Nanobody Replacements at a Thioredoxin Interface

Target, bacterial thioredoxin: MAKPVTITDENFETEVLNSDKPVLIDFWAEWCGPCKAIAPAIEELAEEFEGKVKVGKLDVDNNQKIPIQYGIRSIPTLLFFKNGTVVDTIIGAVPKQQIKSKLEELVSG

Starting nanobody, numbered sequentially rather than by an antibody scheme: QVQLQESGGGLVQAGGSLRLSCAASEHTDGIYIMGWFRQAPGKEREFVAAISLSLNFTYYADSVKGRFTISRDNAKRTQYLQMSSLKPEDTAVYYCAAQVEPKDPEEPEYYDYWGQGTQVTVSS

The two are predicted to dock like this:
């Protein structure tokens, strides 16, 4: 059963930049209601895209360098990585299908 | 064009405290990261601290964690570096810097604007 990978400031290079597969990162915090609202969808997508996309979560309260580096202005924010670069972004809580559609584009492109 | 001006440097005894200020010109729209770097004689310029201007995320070099605090007064377009428990090895010229497009806060090459520097000298 695939679950989202915990992404930290310390493992970001290995898990995201050096990933041989596209990566989705959910930037979240415990105090963030909308972040919690999309969390079930993120977990479902991690399972659905197992082997095709690495789905990760980064807790911005405990990991602040990466949010600075990528200009995170609000949460939740979803960053879509391919070959070590950001290729797409979703800001705010959105329906699962919207996230899934971008993951399908990420896999096929 | 953004102009950055540091102030607050000076001579302080070891164990003392000092607060540096960095004032930005009225043209600060689009700046996402403010940072502090320092350079001691004969050494490379090194990262000290950074703050994001959106959610106020802060990040510190290991050598200053727990002793230095970066903060920002948005109304005054001023950032501060509160330095406590100062050591002789903190002696350096301190530079304020800013990034327009967010990139690695530790890398000086990604900073678009730099101040002139302010000298901090910590006597033993």
């Amino acid at each position: 059963m695939a679950k989202p990978v915990t992404i930290t400031d310390e493992n970001f290079e290995t898990e995201v930049l050096n990933s041989d597969k596209p990566v989705l990162i959910d930037f979240w915090a415990e105090w963030c209601g909308p972040c919690k609202a999309i969390a079930p969808a993120i977990e479902e997508l991690a399972e659905e895209f197992e082997g095709k996309v690495k789905v990760g979560k980064l807790d911005v309260d405990n990991n602040q360098k990466i949010p600075i580096q990528y200009g995170i202005r609000s949460i939740p924010t979803l960053l879509f990585f391919k070959n070590g670069t950001v290729v797409d972004t979703i800001i705010g809580a959105v329906p699962k299908q919207q996230i899934k559609s971008k993951l399908e584009e990420l896999v096929s492109g | 064009q953004v102009q950055l001006q540091e102030s607050g440097g000076g001579l302080v005894q070891a164990g003392g405290s000092l607060r540096l200020s960095c004032a930005a010109s009225e043209h600060t729209d689009g700046i996402y990261i403010m940072g502090w770097f320092r350079q001691a004689p004969g050494k490379e310029r090194e990262f000290v601290a950074a703050i994001s201007l959106s959610l106020n995320f802060t990040y510190y070099a290991d050598s200053v964690k727990g002793r230095f605090t970066i903060s920002r007064d948005n109304a005054k377009r001023t950032q501060y570096l509160q330095m406590s428990s100062l050591k002789p090895e903190d002696t350096a010229v301190y530079y304020c810097a800013a990034q327009v497009e967010p990139k690695d806060p530790e890398e000086p090459e990604y900073y678009d604007y730099w101040g002139q520097g302010t000298q901090v000298t910590v006597s033993s």

All structures and binding effects described here are computed, not measured.

1. What does Y59W, in the binder's CDR2, do to binding? Prediction: The mutant is expected to be a much weaker binder than the starting design. Tyr59 rests against Lys65 on a target helix, whereas with tryptophan no reliable binding pose emerges. Both rings are aromatic, so this site seems to need something more specific.

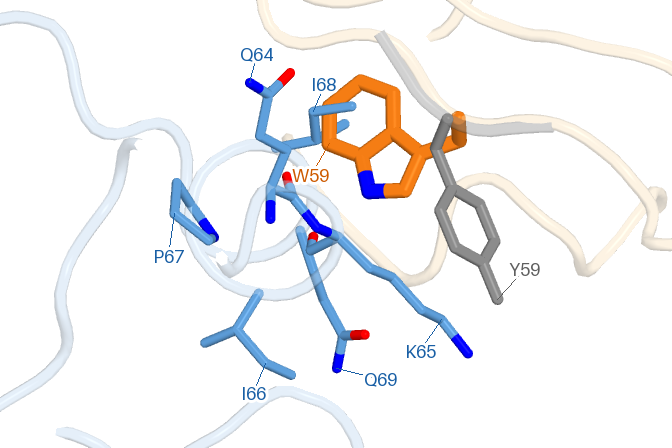
Y59W overlaid on the earlier pose near target Lys65 and Ile68, with the old side chain gray, the new one orange and target residues blue. These views use one predicted model apiece and draw its polar contacts as dashes; only those that persist from model to model count as bonds in the text.

2. How does P102N+P105K, in CDR3, compare with the starting design? Prediction: A much weaker binder is expected. Binder Pro102 lies against target Gly71, and Pro105 against Lys65 and Ile68, but the mutant cannot be placed with confidence. Losing the prolines may loosen the loop, and the new lysine may repel Lys65; these effects cannot be separated.

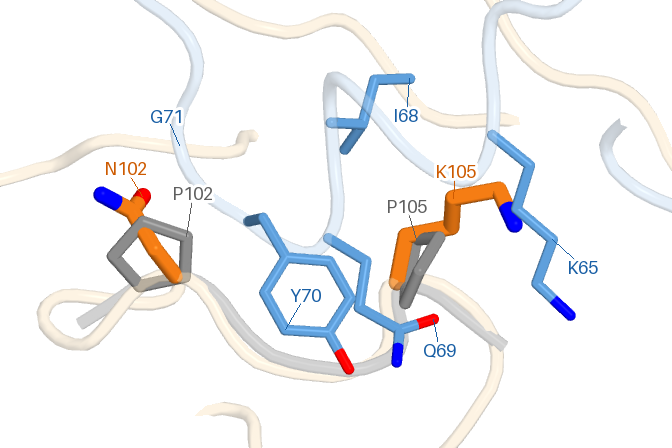
P102N+P105K overlaid on the earlier pose beside target Lys65, Ile68 and Gly71.

3. What follows from pairing CDR2 and CDR3 replacements in L55Q+K103Y? Prediction: This mutant is expected to bind much more weakly. Binder Leu55 sits against the target loop residues Arg73 and Ser74, while Lys103 only grazes Gln69. The mutant has no dependable pose. Polar glutamine may suit the leucine's site poorly, though the tyrosine could also be responsible.

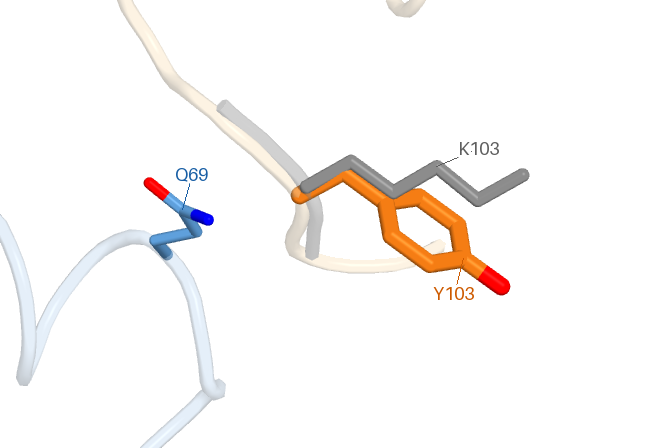
K103Y overlaid on the earlier pose next to target Gln69.

4. How does S52M, in CDR2, fare? Prediction: It is expected to be a far weaker binder. Binder Ser52 hardly reaches target Ile68, yet methionine leaves the pose uncertain. There may be room here for only a small side chain.

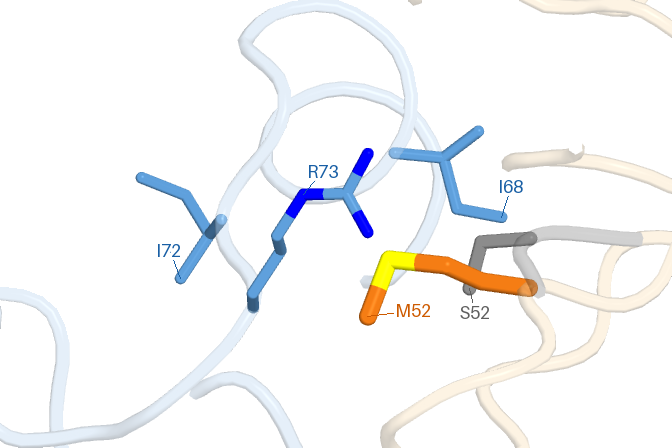
S52M near target Ile68, Ile72 and Arg73.

5. What is the effect of I33V+S54F, in CDR1 and CDR2? Prediction: The mutant is expected to be a stronger binder, and it replaces the starting design as the running best. Binder Val33 keeps isoleucine's contact with target Ile68. Phe54 gives up serine's hydrogen bond to the backbone of target Ile72 but still lies against Arg73. An aromatic face can pair well with arginine's flat, charged end, although neither replacement can be credited alone.

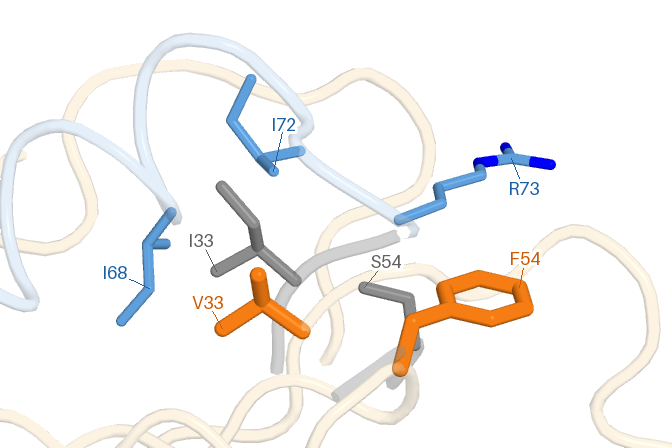
I33V+S54F with target Ile68, Ile72 and Arg73.

6. How does F54E+F57Y, in CDR2, compare with the running best? Prediction: A far weaker binder is expected. Binder Glu54 stays against target Arg73 and adds a salt bridge to it. Tyr57 retains phenylalanine's contacts with target Val60, Gln64, Pro67 and Ile68 but loses Ile72, and binder Leu55 loses Ser74. The hydroxyl may fit this largely nonpolar patch badly, or the ring at 54 may be missed; the salt bridge does not rescue the pair.

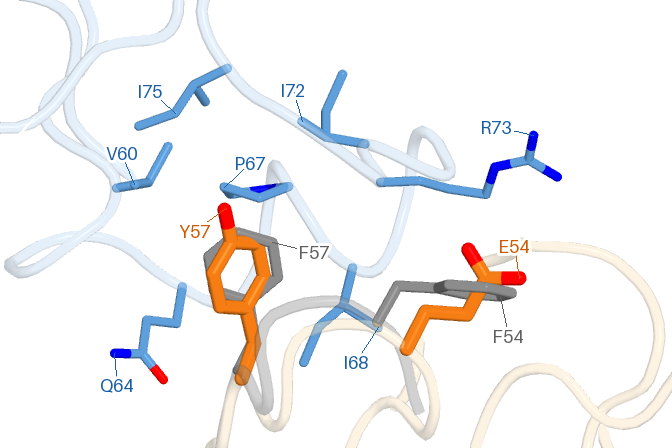
F54E+F57Y among target Val60, Pro67, Ile68, Ile72 and Arg73.

7. What does Y32I, in CDR1, do? Prediction: The mutant is expected to be a comparable binder and is not kept. In the running best, Tyr32 hydrogen-bonds to the backbone of target Pro67 and Ile68 and leans on Ile68 and Gly71. Ile32 merely brushes Arg73, while binder Pro102 picks up target Tyr70. The tyrosine's contacts are apparently dispensable or compensated.

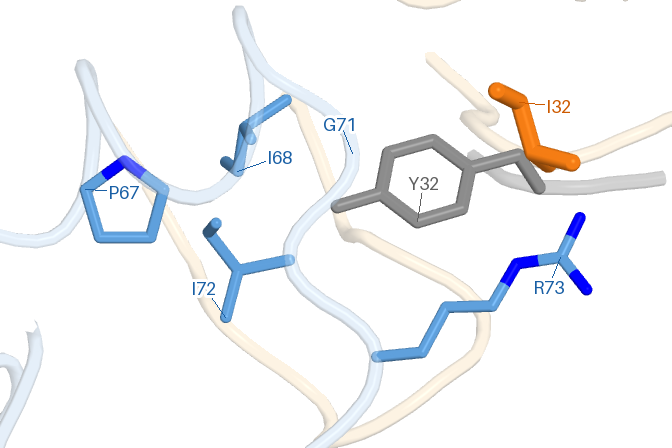
Y32I near target Pro67, Ile68, Gly71 and Arg73.

8. Where does F54Y+K103T stand against the running best? Prediction: It is expected to be a weaker binder. Binder Tyr54 meets target Arg73 as phenylalanine does, and Thr103, like lysine, only skims Ile68 and Gln69. These similar contacts neither explain the decline nor point to one replacement.

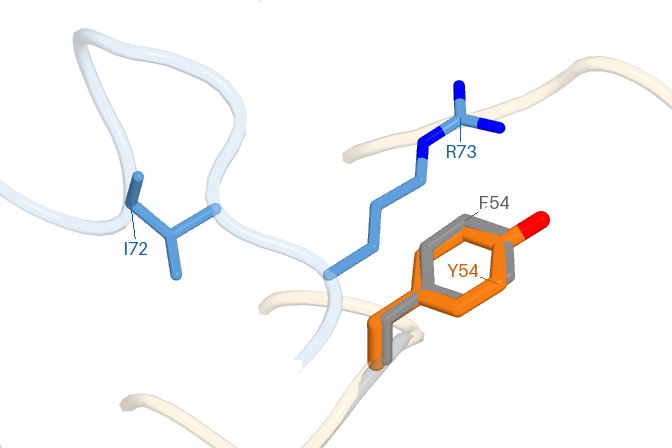
F54Y beside target Ile72 and Arg73.

9. What happens with Y59D, in CDR2? Prediction: The mutant is expected to bind far more weakly. Binder Tyr59 lies along target Lys65, and aspartate yields no trustworthy pose. An opposite charge seems no substitute for the tyrosine's particular fit.

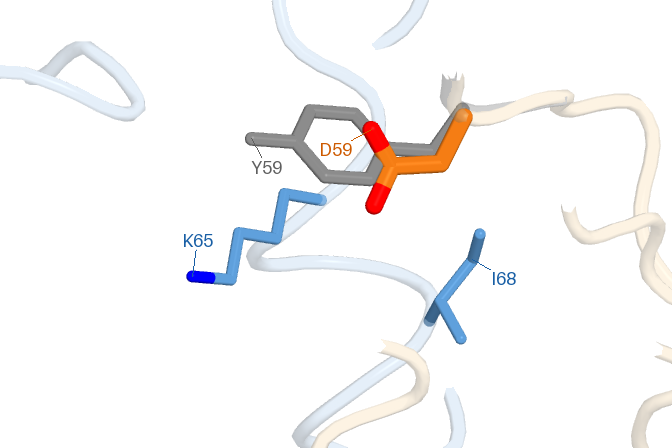
Y59D overlaid on the earlier pose near target Lys65 and Ile68.

10. How does S52Y+K103L fare? Prediction: Expect a much weaker binder. Binder Ser52 has only marginal contact with target Ile68, as does Lys103 with Ile68 and Gln69, yet the mutant finds no convincing pose. Crowding at 52 would agree with S52M, though Leu103 may contribute.

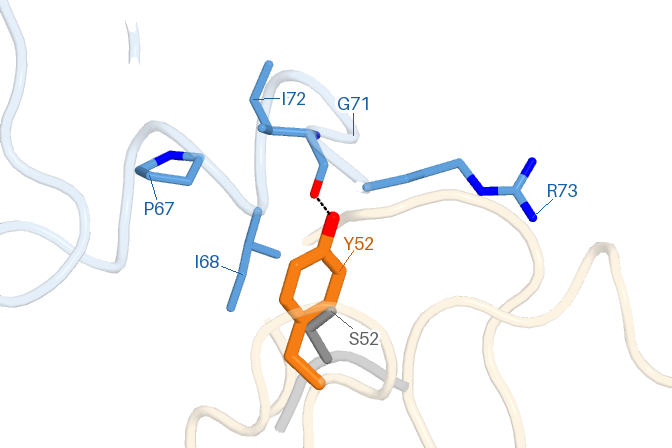
S52Y near target Pro67, Ile68, Ile72 and Arg73.

11. What comes of Y32I+L55F? Prediction: A binder of about the same strength is expected, so the running best stands. Binder Ile32 loses the tyrosine's backbone hydrogen bonds and has no lasting target contact, while Pro102 again gains Tyr70. Phe55 extends leucine's reach from target Arg73 and Ser74 to Trp31 and Ile75. Since Y32I alone is also neutral, the larger ring appears tolerated without adding much.

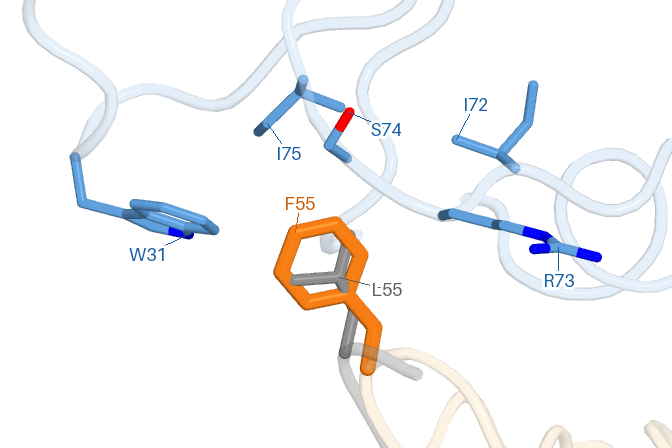
L55F with target Trp31, Arg73, Ser74 and Ile75.

12. What does P105M, in CDR3, do to binding? Prediction: This mutant is expected to be a far weaker binder. Met105 keeps proline's contacts with target Lys65 and Ile68 and adds Gln69. However, binder Asp104 loses its salt bridge to Lys65, and Glu106 no longer nestles against that lysine. Proline's rigid ring probably holds these acidic neighbours in position.

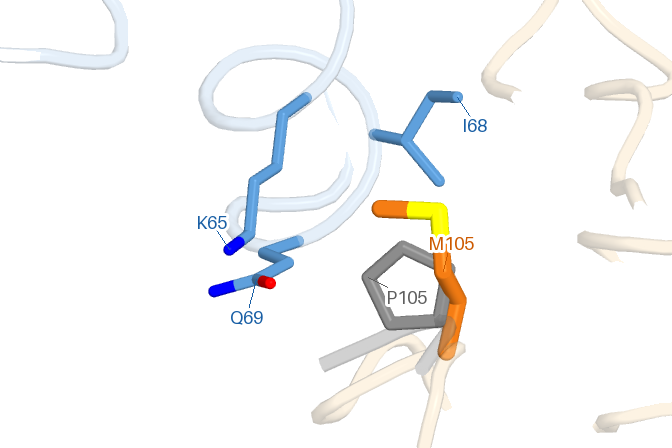
P105M beside target Lys65, Ile68 and Gln69.

13. How does Y32D, in CDR1, compare? Prediction: The mutant is expected to be a stronger binder and becomes the running best, keeping I33V+S54F. Binder Asp32 trades the tyrosine's contacts with target Pro67, Ile68 and Gly71 for a salt bridge to Arg73. Charge pairing plausibly supplies the gain, since uncharged isoleucine brings none.

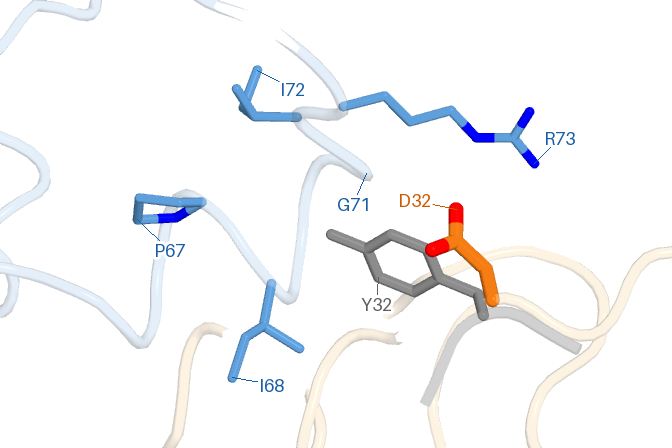
Y32D near target Pro67, Ile68, Gly71 and Arg73.

14. What is the effect of F57G, in CDR2? Prediction: A weaker binder is expected. Binder Phe57 covers target Val60, Gln64, Pro67, Ile68 and Ile72, spanning helix and loops, whereas glycine makes only faint contact with Gln64 and Ile68. Binder Leu55 now reaches Ile72, but this seemingly cannot replace the ring's nonpolar coverage.

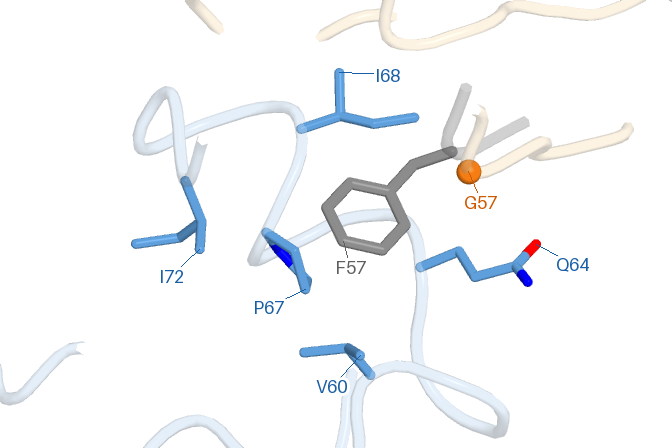
F57G facing target Val60, Gln64, Pro67, Ile68 and Ile72.

15. What does L55M, in CDR2, do? Prediction: It is expected to be a stronger binder, and Met55 joins the running best. Methionine rests on target Arg73 and Ser74 just as leucine does, so the contacts leave the gain unexplained. Its flexible, unbranched chain may follow the loop's surface more closely.

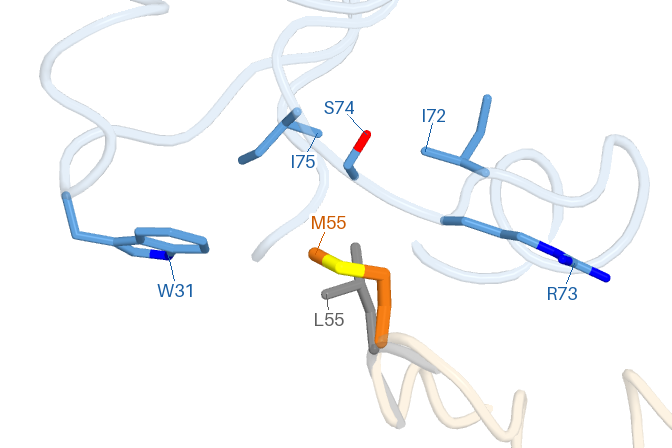
L55M with target Trp31, Arg73, Ser74 and Ile75.

16. How does F57N fare? Prediction: The mutant is expected to bind much more weakly. Binder Phe57 fills the patch around target Val60, Pro67, Ile68 and Ile72, and with asparagine the pose becomes unreliable. A polar amide on this greasy surface may cost even more than the gap left by glycine.

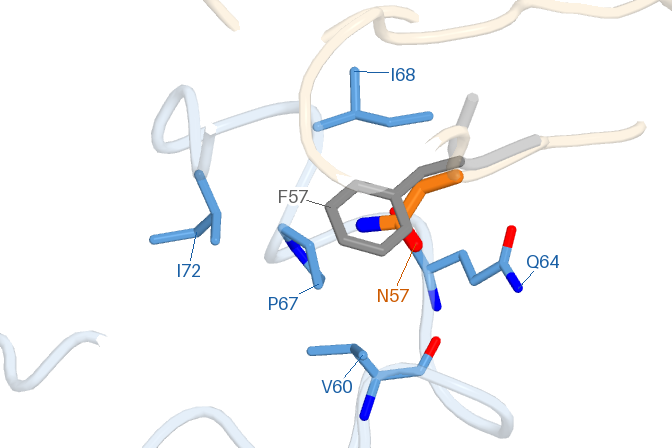
F57N overlaid on the earlier pose near target Val60, Pro67, Ile68 and Ile72.

17. What follows from M55L+P105F? Prediction: Expect a weaker binder than the running best. Binder Leu55 keeps methionine's partners, target Arg73 and Ser74. Phe105 adds Gln69 to proline's Lys65 and Ile68, but, as with P105M, binder Asp104 loses its salt bridge and Glu106 its close packing with Lys65. Undoing the favourable L55M and disturbing CDR3 could both contribute.

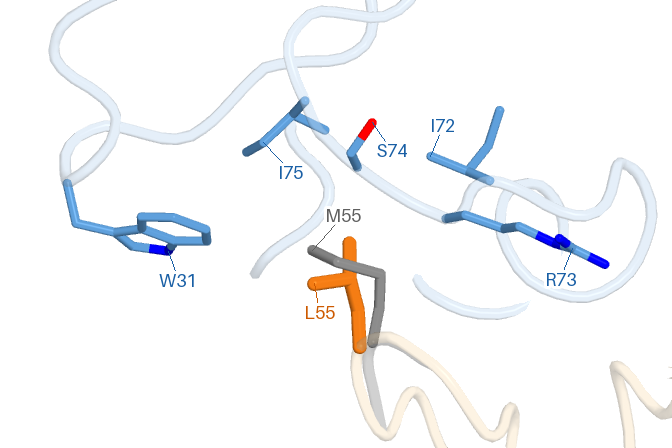
M55L with target Trp31, Arg73, Ser74 and Ile75.

18. What does Y59F do to binding? Prediction: The mutant is expected to be a much weaker binder. Binder Tyr59 lies against target Lys65, and phenylalanine gives no credible pose. Only the hydroxyl is removed, which suggests that it matters, although the modelled contacts do not show why.

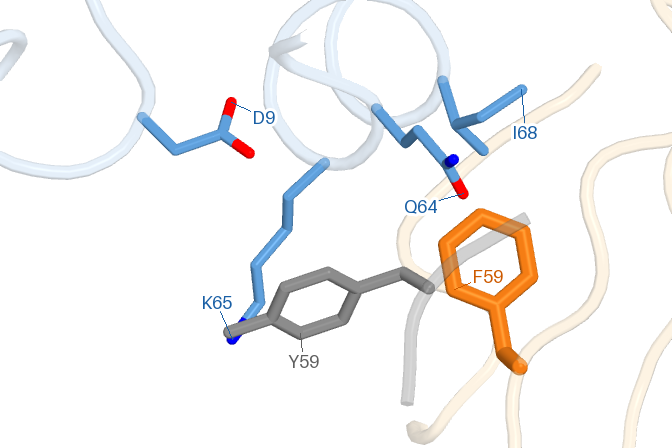
Y59F near target Asp9, Gln64, Lys65 and Ile68.

19. How does D32G+S52G compare with the running best? Prediction: A similar binder is expected, and the mutant is not kept. Binder Gly32 loses the salt bridge to target Arg73 and makes no stable contact, while Gly52, like serine, scarcely meets Ile68. Binder Phe54 gains target Gly71, and Met55 gains Ile72. These contacts may offset the lost bridge, which appears helpful but not essential.

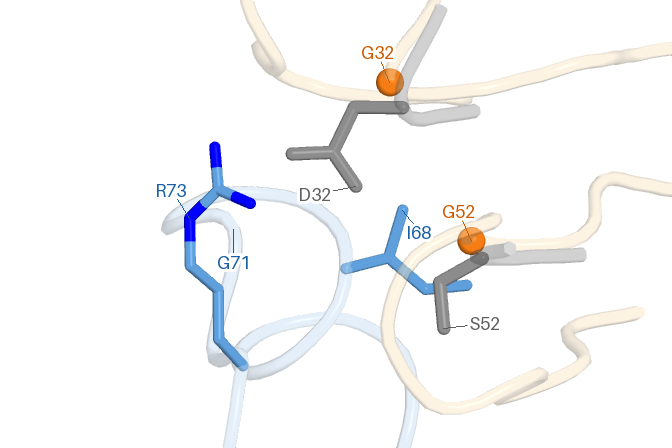
D32G+S52G near target Ile68, Gly71 and Arg73.

The overall best design carries Y32D+I33V+S54F+L55M. It has a confidently predicted interface and is expected to be a far stronger binder than the starting nanobody.

Final sequence: QVQLQESGGGLVQAGGSLRLSCAASEHTDGIDVMGWFRQAPGKEREFVAAISLFMNFTYYADSVKGRFTISRDNAKRTQYLQMSSLKPEDTAVYYCAAQVEPKDPEEPEYYDYWGQGTQVTVSS

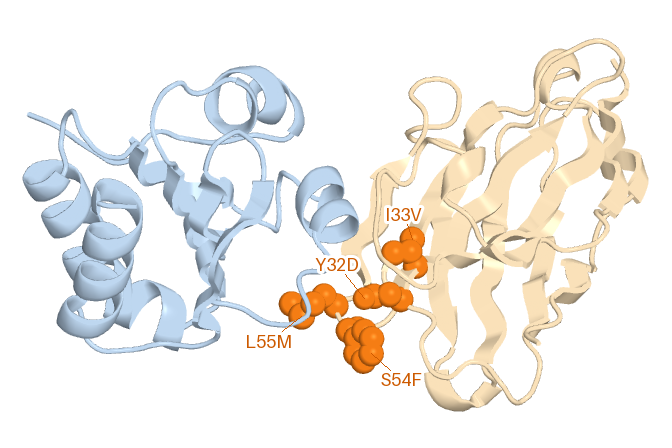
The whole final complex, with the target pale blue, the binder pale orange and side chains that differ from the start as orange spheres.

On the target's helix, the predictions favor keeping the binder's original contacts. Phe57 supplies a nonpolar ring for target Pro67 and Ile68 and the nearby loop residues Val60 and Ile72, with binder Val33 also against Ile68 and Thr58 hydrogen-bonded to Gln64. Target Lys65 is best served by binder Tyr59, hydroxyl included, and by the acidic Asp104 and Glu106, which Pro105 seems to position. Binder Pro102 rests on target Gly71.

Around target Arg73, the predictions favor an aspartate at binder position 32, a phenylalanine at 54 (introduced together with Val33) and a flexible, nonpolar methionine at 55 that also meets Ser74. They argue against bulk at 52, glycine or a polar residue at 57, and replacing Tyr59 or Pro105. An extra contact or salt bridge does not by itself predict stronger binding, especially when neighbouring residues lose their hold.